Side-chain swaps in a minibinder against a bacterial glyoxalase

The site on this glyoxalase, from the Bacteroidota/Chlorobiota group, posed a mixed chemical problem: methionines and aromatic rings lay among acidic side chains and exposed backbone, mostly on loops. A binder had to cover the greasy parts without stranding the polar groups beside them. All structures and binding effects here were model predictions, so experiments might tell a different story.

Target sequence: MINSINWFEIPVKDFDRAKAFYGKLFDAEIQEMPHPDYKYGILPCDMQNGVGGGIVQGEGFEPSMTGPVIYLNGGDDLSGPLSRIEAAGGKVLMPKTSIGSNGFMAHFIDTEGNKLALHSMN

The starting 73-residue minibinder: SEPERIREIKREIEELVEKARSNGLDNVVQKLEILIGLLMPGIKEADDLQEVREKLASMVEKRVEKARRRAAQ

Backbone model:
Amino acid sequence: MINSINWFEIPVKDFDRAKAFYGKLFDAEIQEMPHPDYKYGILPCDMQNGVGGGIVQGEGFEPSMTGPVIYLNGGDDLSGPLSRIEAAGGKVLMPKTSIGSNGFMAHFIDTEGNKLALHSMN
Amino acid sequence: SEPERIREIKREIEELVEKARSNGLDNVVQKLEILIGLLMPGIKEADDLQEVREKLASMVEKRVEKARRRAAQ
């Protein structure tokens, strides 16, 4: 088993607000996709070498401070995306913190009320 | 007709999956199949299905071209 996760979905309440937040976080365009019941956006990933995920607005998708915590890819240095969080409307909960030889992590709340994390090696 | 157009677009989407598979991009195939399962059930309008196809095609073609460029080096 290469990865414990193949795809993930982040529930959102205001799709346009979340799309803007995650676009700023990743410094990339969020690909909006047609969906019969939901508003759906695909986060940036390498389709062959990475793990991808989406943001989803619709019935049954409720943001929460409790539950699974997704460690998003902070790139080479999570200081970049972390520094954009509060200007984009989120809140930093735990600043960039060393975890020894495994790099750095941080925790934040997105514009929707989800608790998430970032990880990077530098 | 609308039903005929939907059937053709679905066939074109299946061709994208096979294009990725024939280029050895098994993880692209997996992600395409996940997205197809998430996005396509319940789509009733050919124009919406065509938008899905176009966006998936763009993702596949970009990645296939990258794979072919590396194989040619």
């Amino acid at each position: 088993m290469i990865n414990s996760i193949n795809w993930f979905e982040i529930p959102v309440k205001d799709f346009d607000r979340a799309k803007a937040f995650y676009g700023k976080l990743f410094d990339a365009e969020i690909q909006e996709m047609p969906h019969p019941d939901y508003k759906y956006g695909i986060l940036p990933c390498d389709m062959q070498n990475g793990v991808g995920g989406g943001i989803v607005q619709g019935e049954g998708f409720e943001p929460s401070m409790t539950g699974p915590v997704i460690y998003l890819n902070g790139g080479d240095d999570l200081s970049g995306p972390l520094s954009r969080i509060e200007a984009a409307g989120g809140k930093v909960l735990m600043p960039k913190t060393s975890i020894g030889s495994n790099g750095f992590m941080a925790h934040f709340i997105d514009t929707e009320g989800n608790k998430l994390a970032l990880h990077s090696m530098n | 007709s609308e039903p005929e157009r939907i059937r053709e677009i679905k066939r074109e989407i299946e061709e994208l999956v096979e294009k990725a598979r024939s280029n050895g991009l098994d993880n692209v195939v997996q992600k395409l199949e996940i997205l197809i399962g998430l996005l396509m059930p319940g789509i009733k309008e050919a124009d919406d299905l065509q938008e899905v196809r176009e966006k998936l095609a763009s993702m596949v073609e970009k990645r296939v071209e990258k794979a072919r460029r590396r194989a040619a080096q």

Each variant was built on the current lead, meaning the best design up to that point, and compared with it. All swaps were in the binder.

1. With aspartate 48 to methionine and arginine 63 to asparagine, predicted binding went up. In helix 3, Asp48 had only grazed target Pro34, whereas Met48 rested against target Pro36. Asn63 gave up a salt bridge to target Asp46, while binder Met59 gained contact with target Met33 and Met47. Added nonpolar contact may have outweighed the lost charge pair, though neither swap was tested alone. Both were carried forward.

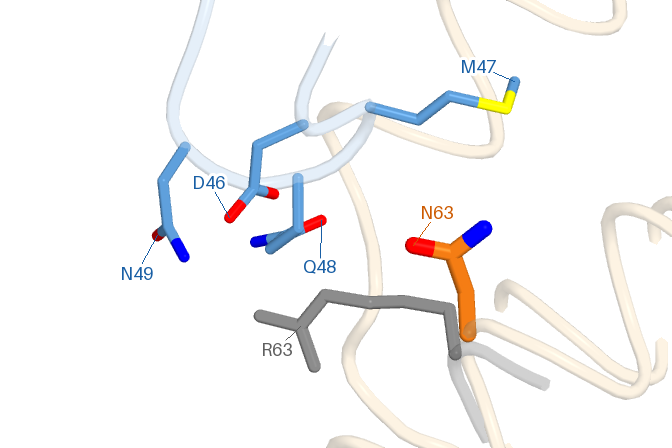
Arginine 63 to asparagine, with the old side chain gray, the new one orange, and target Asp46, Met47, Gln48 and Asn49 blue. In every panel, a dashed line is a polar contact in that particular model; the text goes by what most predictions agree on, which may be fewer bonds.

2. The outcome of valine 28 to alanine plus lysine 55 to alanine was a predicted loss of binding. Ala28, in helix 2, kept valine's contacts with target Met47 and Gln48. Ala55, in helix 3, touched target Gln31 and Met33 but lost lysine's hydrogen bond to the target's Glu32 backbone. Either truncation could have thinned the packing.

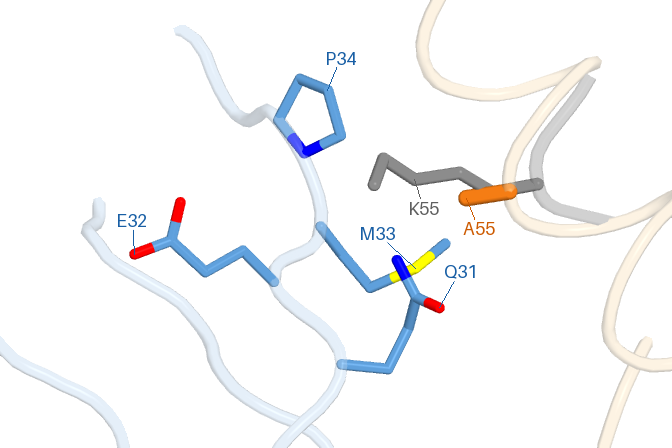
Lysine 55 to alanine, beside target Gln31, Glu32, Met33 and Pro34.

3. In the variant with valine 28 to glutamine and lysine 31 to arginine, the modelled interaction was weakened. Gln28 kept the same partners. Lys31, also in helix 2, had hydrogen-bonded to the target backbone at Met47 and Gly50, while arginine bonded at Asn6 and Gly50. Binder Leu38 and Leu39 also lost contact with target His35, suggesting a shift along the helix.

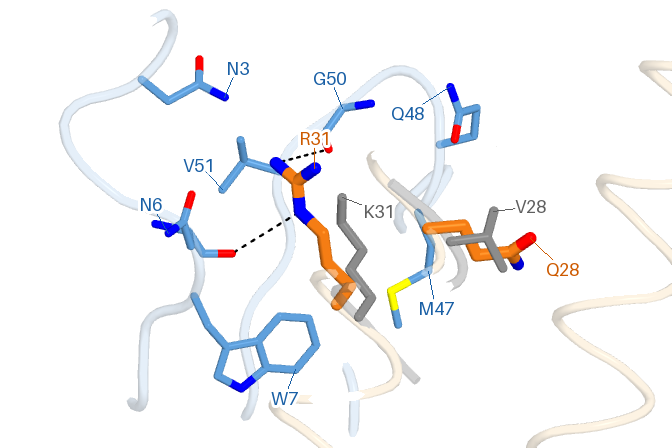
Lysine 31 to arginine and valine 28 to glutamine, near target Asn6, Trp7, Met47, Gln48 and Gly50.

4. Isoleucine 34 to lysine and leucine 38 to serine, placed in the current lead, seemed very unfavorable to predicted binding. In helix 2, Ile34 had leaned on target Trp7, and the Leu38 backbone had bonded to target His35. The variant could not be placed reliably on the target, so blaming the loss of two hydrophobic side chains was only an inference.

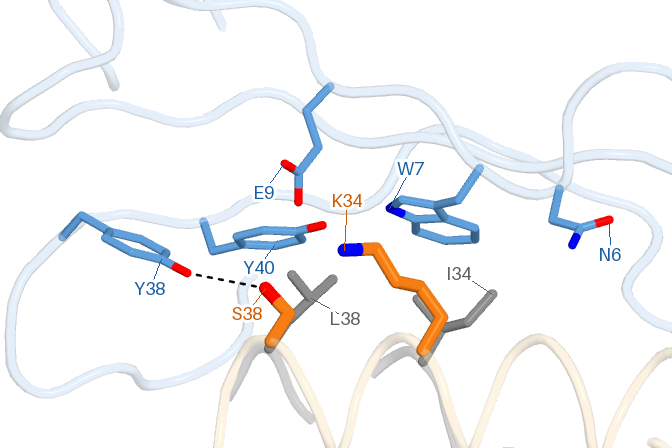
Leucine 38 to serine and isoleucine 34 to lysine, with target Asn6, Trp7, Glu9, Tyr38 and Tyr40.

5. With leucine 25 to arginine and methionine 59 to phenylalanine, the computed association was far weaker than in the current lead. Loop residue 25 still lay against target Gln48. Phe59, in helix 3, kept target Met33 and Met47 and added Gln31 and Ile42. These contacts did not explain the drop, though a rigid ring may have fitted less comfortably than flexible methionine.

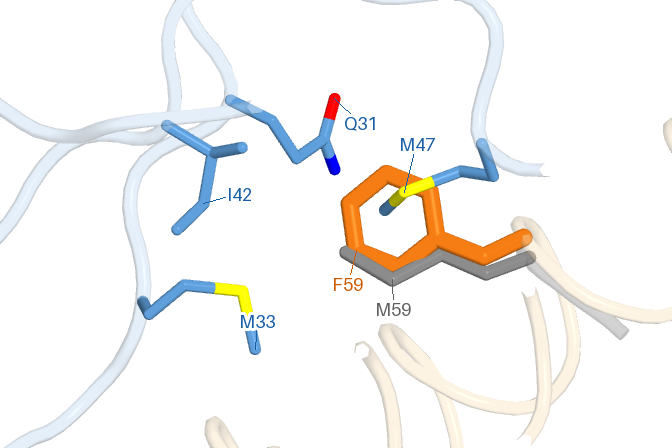
Methionine 59 to phenylalanine, among target Gln31, Met33, Ile42 and Met47.

6. Basically, aspartate 26 to glycine with isoleucine 34 to arginine pushed predicted binding sharply downward. Gly26 lost a marginal contact with target Gln48 and may have loosened the start of helix 2. Arg34 still met target Trp7, but put a charge where a compact hydrophobic group had been, a plausible cost shared with the earlier lysine.

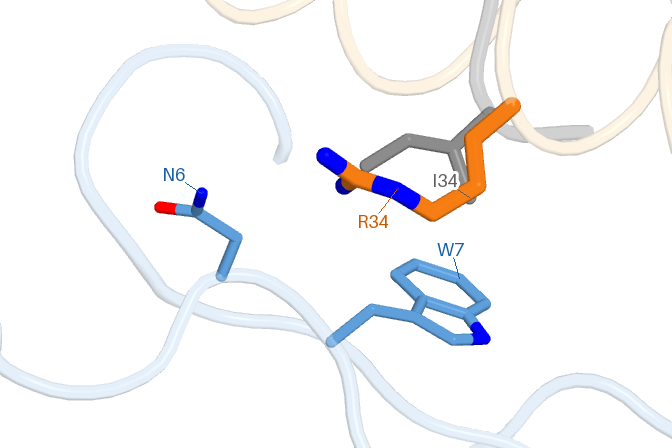
Isoleucine 34 to arginine, next to target Asn6 and Trp7.

7. What happened with isoleucine 43 to proline was that modelled binding went down. This loop isoleucine had nestled against target Pro36, which proline hardly reached. Binder Met59 also lost target Met33, so proline's constrained backbone may have altered the seating beyond the loop.

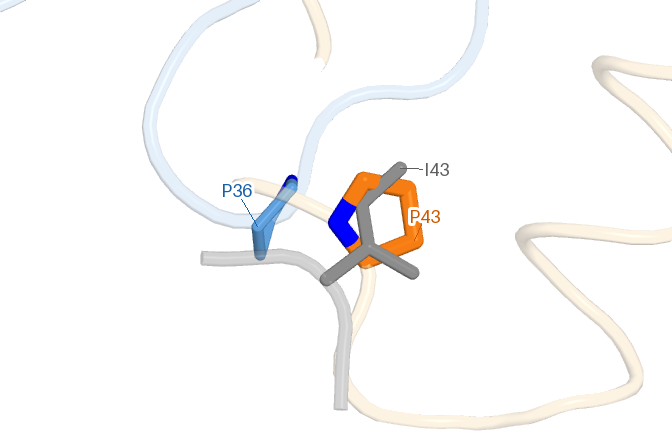
Isoleucine 43 to proline, opposite target Pro36.

8. The outcome of asparagine 27 to glycine was a predicted gain in binding. Near the start of helix 2, Asn27 had engaged target Gln48 through both side chain and backbone. Glycine kept only the backbone hydrogen bond, and binder Leu38 picked up target Trp7. Removing the side chain perhaps let the helix settle better. Gly27 joined the current lead.

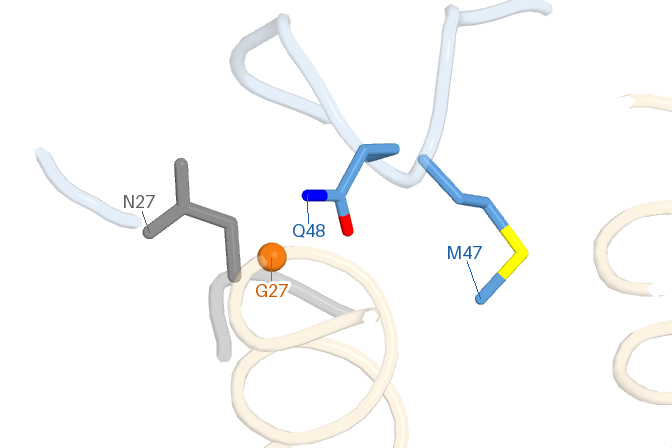
Asparagine 27 to glycine, beside target Met47 and Gln48.

9. In the glutamate 51 to tryptophan variant, the computed interaction was weakened. This helix 3 position touched target Pro34 either way, but binder Lys55 lost packing against target Glu32 and Pro34, and binder Met59 lost target Met47. The bulky ring apparently disturbed its neighbors without finding a new partner.

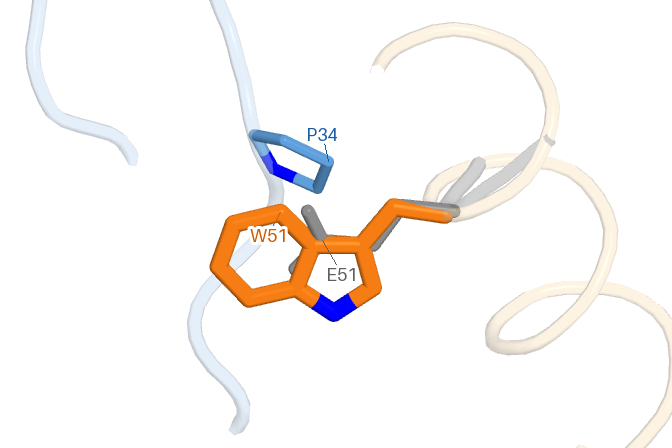
Glutamate 51 to tryptophan, at target Pro34.

10. Glycine 27 to tyrosine together with methionine 59 to phenylalanine appeared strongly unfavorable to predicted binding. Tyr27 contacted target Ile2 and Gln48 but lost the backbone hydrogen bond to the latter. Phe59 left target Met33 and Met47 for Gln31. Either ring could have been too bulky for its place.

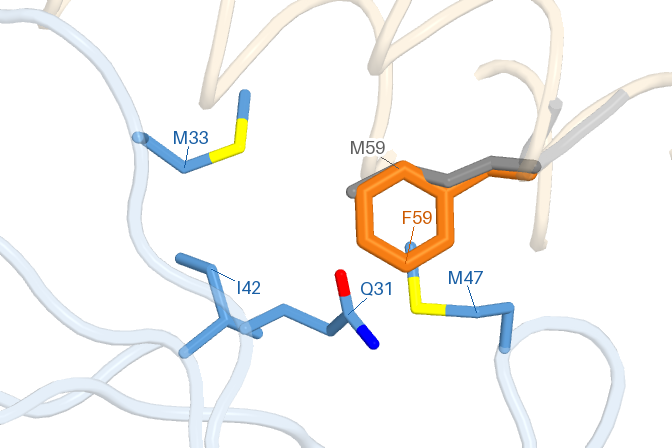
Methionine 59 to phenylalanine, with target Gln31, Met33, Ile42 and Met47.

11. With leucine 25 to glutamine and lysine 55 to threonine, the expected hold on the target was weaker than in the current lead. Gln25 scarcely reached target Gln48, where leucine had packed. Thr55, like alanine before it, met target Gln31 and Met33 but lost Glu32 and Pro34, probably for lack of reach. The two effects could not be separated.

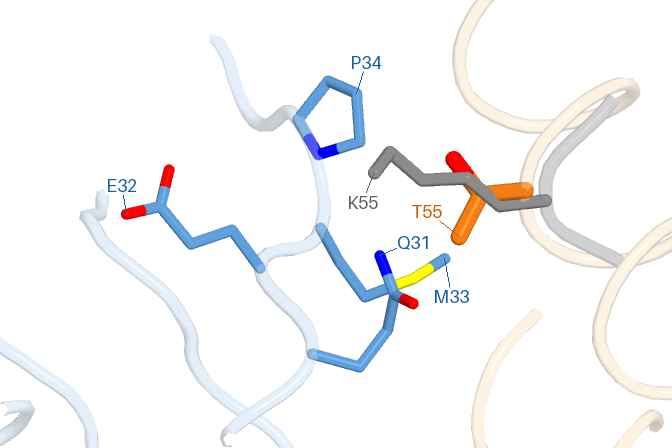
Lysine 55 to threonine, along target Gln31, Glu32, Met33 and Pro34.

12. Glycine 27 to arginine plus lysine 55 to arginine drove computed binding steeply downward. Arg27 kept its backbone bond to target Gln48 and added a bond to the target's Gly50 backbone. Arg55 still bonded to target Glu32 but packed only against Met33. Binder Leu38 and Met59 lost target Trp7 and Met33, respectively, so the larger side chains may have disrupted hydrophobic packing.

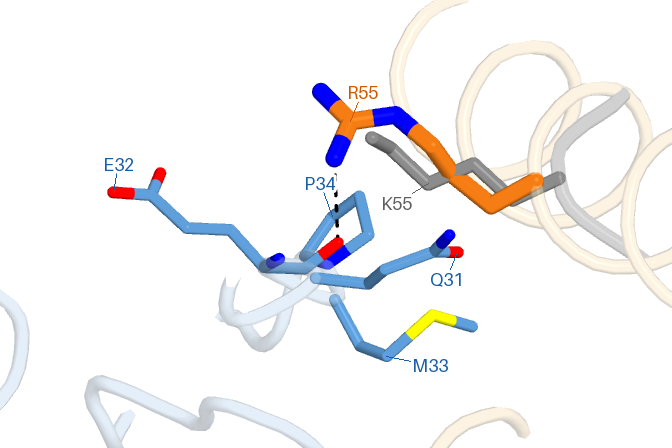
Lysine 55 to arginine, facing target Gln31, Glu32, Met33 and Pro34.

13. With arginine 70 to asparagine, predicted binding stayed about where it was. Near the end of helix 3, Arg70 had only brushed target Asp46 and Asn49, and asparagine made no lasting contact. There was apparently little to lose, and the swap was not kept.

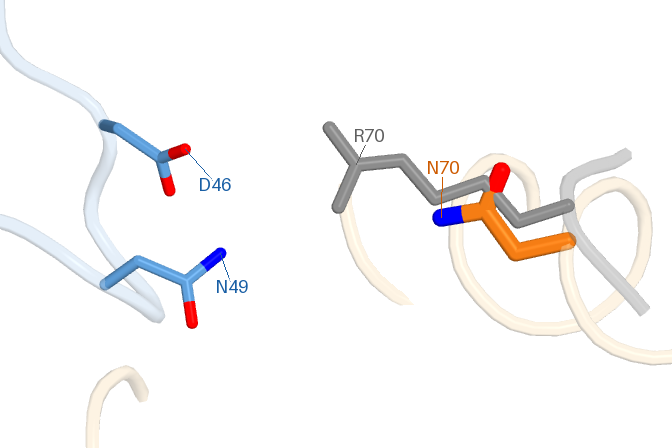
Arginine 70 to asparagine, with target Asp46 and Asn49.

14. The result of leucine 25 to serine and aspartate 26 to proline was a loss of modelled binding. Both new residues merely skimmed target Gln48, giving up Leu25's packing and Asp26's backbone hydrogen bond. Serine offers little nonpolar surface and proline has no amide hydrogen to donate, so either could have contributed.

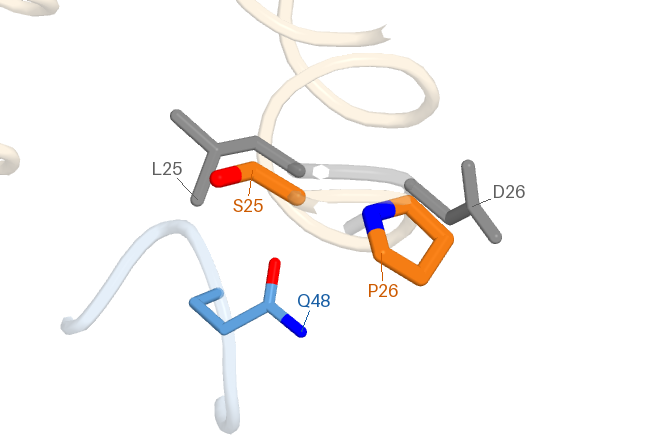
Leucine 25 to serine and aspartate 26 to proline, around target Gln48.

15. In the lysine 31 to arginine variant, the predicted interaction was weakened. Arginine added contact with target Trp7 and Val51 and kept the bond to the Gly50 backbone, but again lost the one to Met47. Binder Leu35 also came off target Ile42. Lysine's compact ammonium group probably bridged the two backbone sites better than a broad guanidinium.

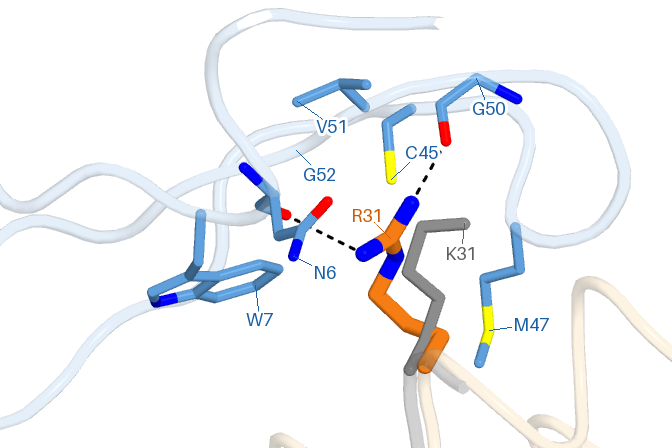
Lysine 31 to arginine, near target Trp7, Met47, Gly50 and Val51.

16. Lysine 31 to valine, placed in the current lead, seemed unfavorable to computed binding. Valine lay against target Trp7 and Met47, but its side chain could form neither of lysine's hydrogen bonds. This supported the idea that the target loop needed a well-placed donor more than extra grease.

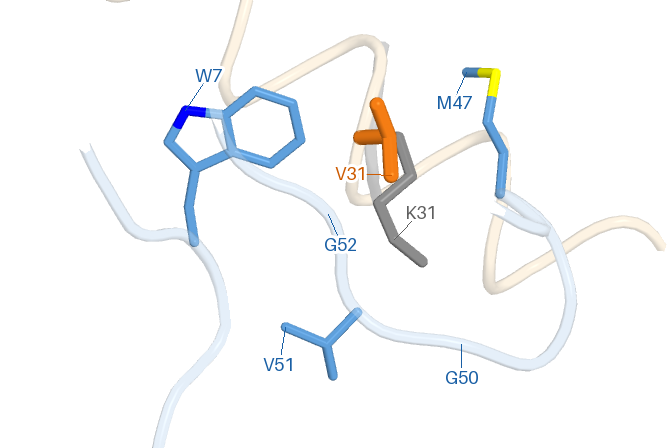
Lysine 31 to valine, beside target Trp7, Met47, Gly50 and Val51.

17. With leucine 25 to glutamine and leucine 39 to isoleucine, the modelled association was weaker than in the current lead. Gln25 again drew back from target Gln48. Ile39, in helix 2, retained target Met33 and His35, although binder Met59 lost Met33. The contacts changed more at position 25, but isoleucine's different branching could also have mattered.

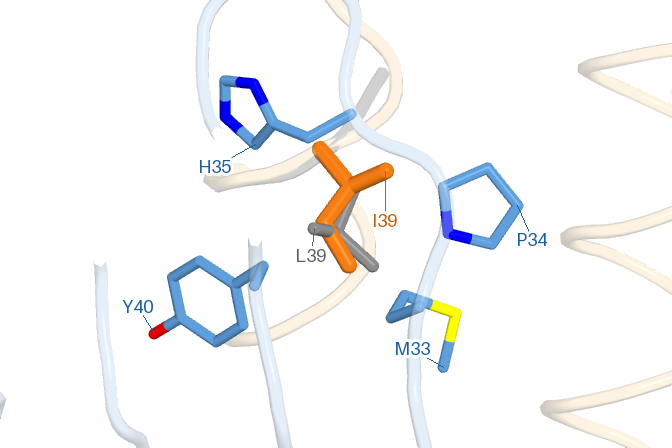
Leucine 39 to isoleucine, among target Met33, Pro34, His35 and Tyr40.

18. Basically, glutamate 51 to aspartate pushed predicted binding nowhere. The shorter acid still touched target Pro34. Binder Lys55 lost its hydrogen bond to the target's Glu32 backbone at no clear cost, suggesting that this bond alone did not explain the earlier results at position 55. The current lead kept Glu51.

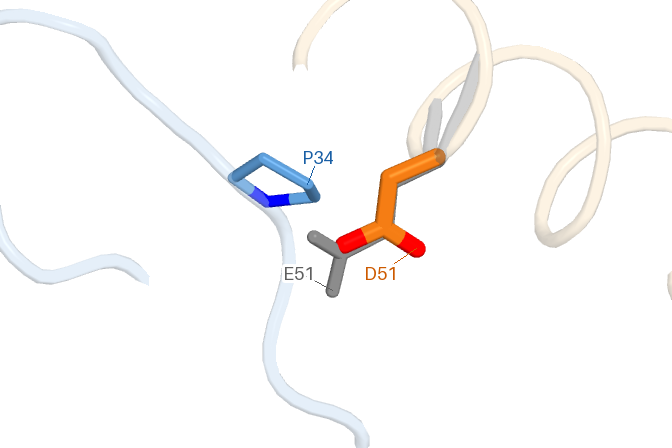
Glutamate 51 to aspartate, next to target Pro34.

19. What happened with leucine 38 to arginine and valine 52 to phenylalanine was that predicted binding went up. Leu38 had contacted target Trp7 and His35, whereas Arg38 lay along target Tyr40 and formed a salt bridge with target Glu9. In helix 3, Phe52 kept valine's contact with target Pro34 and added Met33. Binder Val28 gained a backbone-to-backbone bond with target Met47, while binder Ile43 and Lys55 shed some packing. The charge pair, the wider hydrophobic cover or both could have been responsible, and both swaps were kept.

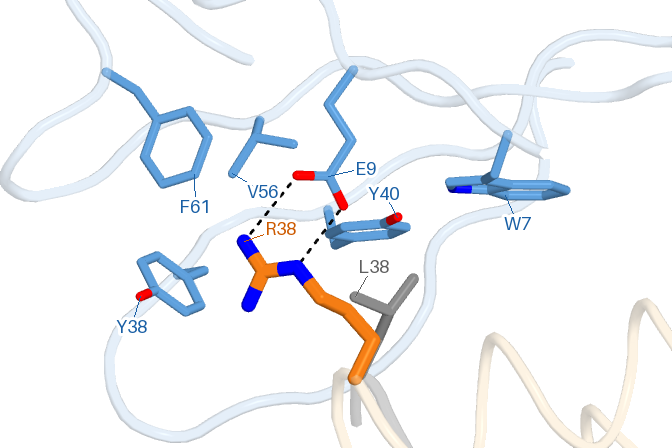
Leucine 38 to arginine, with target Trp7, Glu9, Tyr38, Tyr40, Val56 and Phe61.

Variant 19 was the best overall, carrying Gly27, Arg38, Met48, Phe52 and Asn63. It was predicted to bind far better than the starting design, with a confidently modelled interface.

Its sequence: SEPERIREIKREIEELVEKARSNGLDGVVQKLEILIGRLMPGIKEADMLQEFREKLASMVEKNVEKARRRAAQ

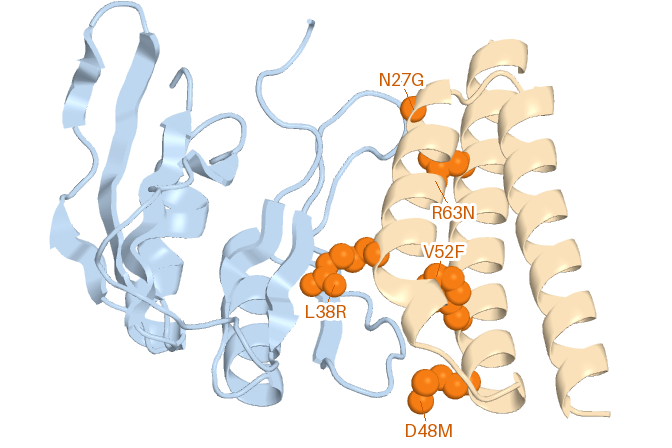
The whole final complex, with the target pale blue, the binder pale orange, and side chains that differ from the start as orange spheres.

So what did this target want? At the target's Met47 and Gln48 loop, the predictions favored backbone hydrogen bonds from binder residues 26 to 28, glycine at 27, nonpolar packing from Leu25 and Val28, and lysine at 31 as a donor to the target backbone. Over target Trp7, they favored the binder's aliphatic Ile34 and Leu35. Along target Met33 to Pro36, they favored hydrophobic cover from binder Leu39, Met48, Phe52 and Met59, flanked by the long Lys55 and either acid at 51. Binder Arg38, tested only alongside Phe52, supplied a positive partner for target Glu9, while binder position 70 seemed to matter little.

The predictions argued against arginine or valine at binder position 31, proline at 43 and tryptophan at 51. With less certainty, because these swaps came in pairs, they also disfavored polar residues at 25, bulk at 27, positive charge at 34, replacing Lys55, and phenylalanine at 59.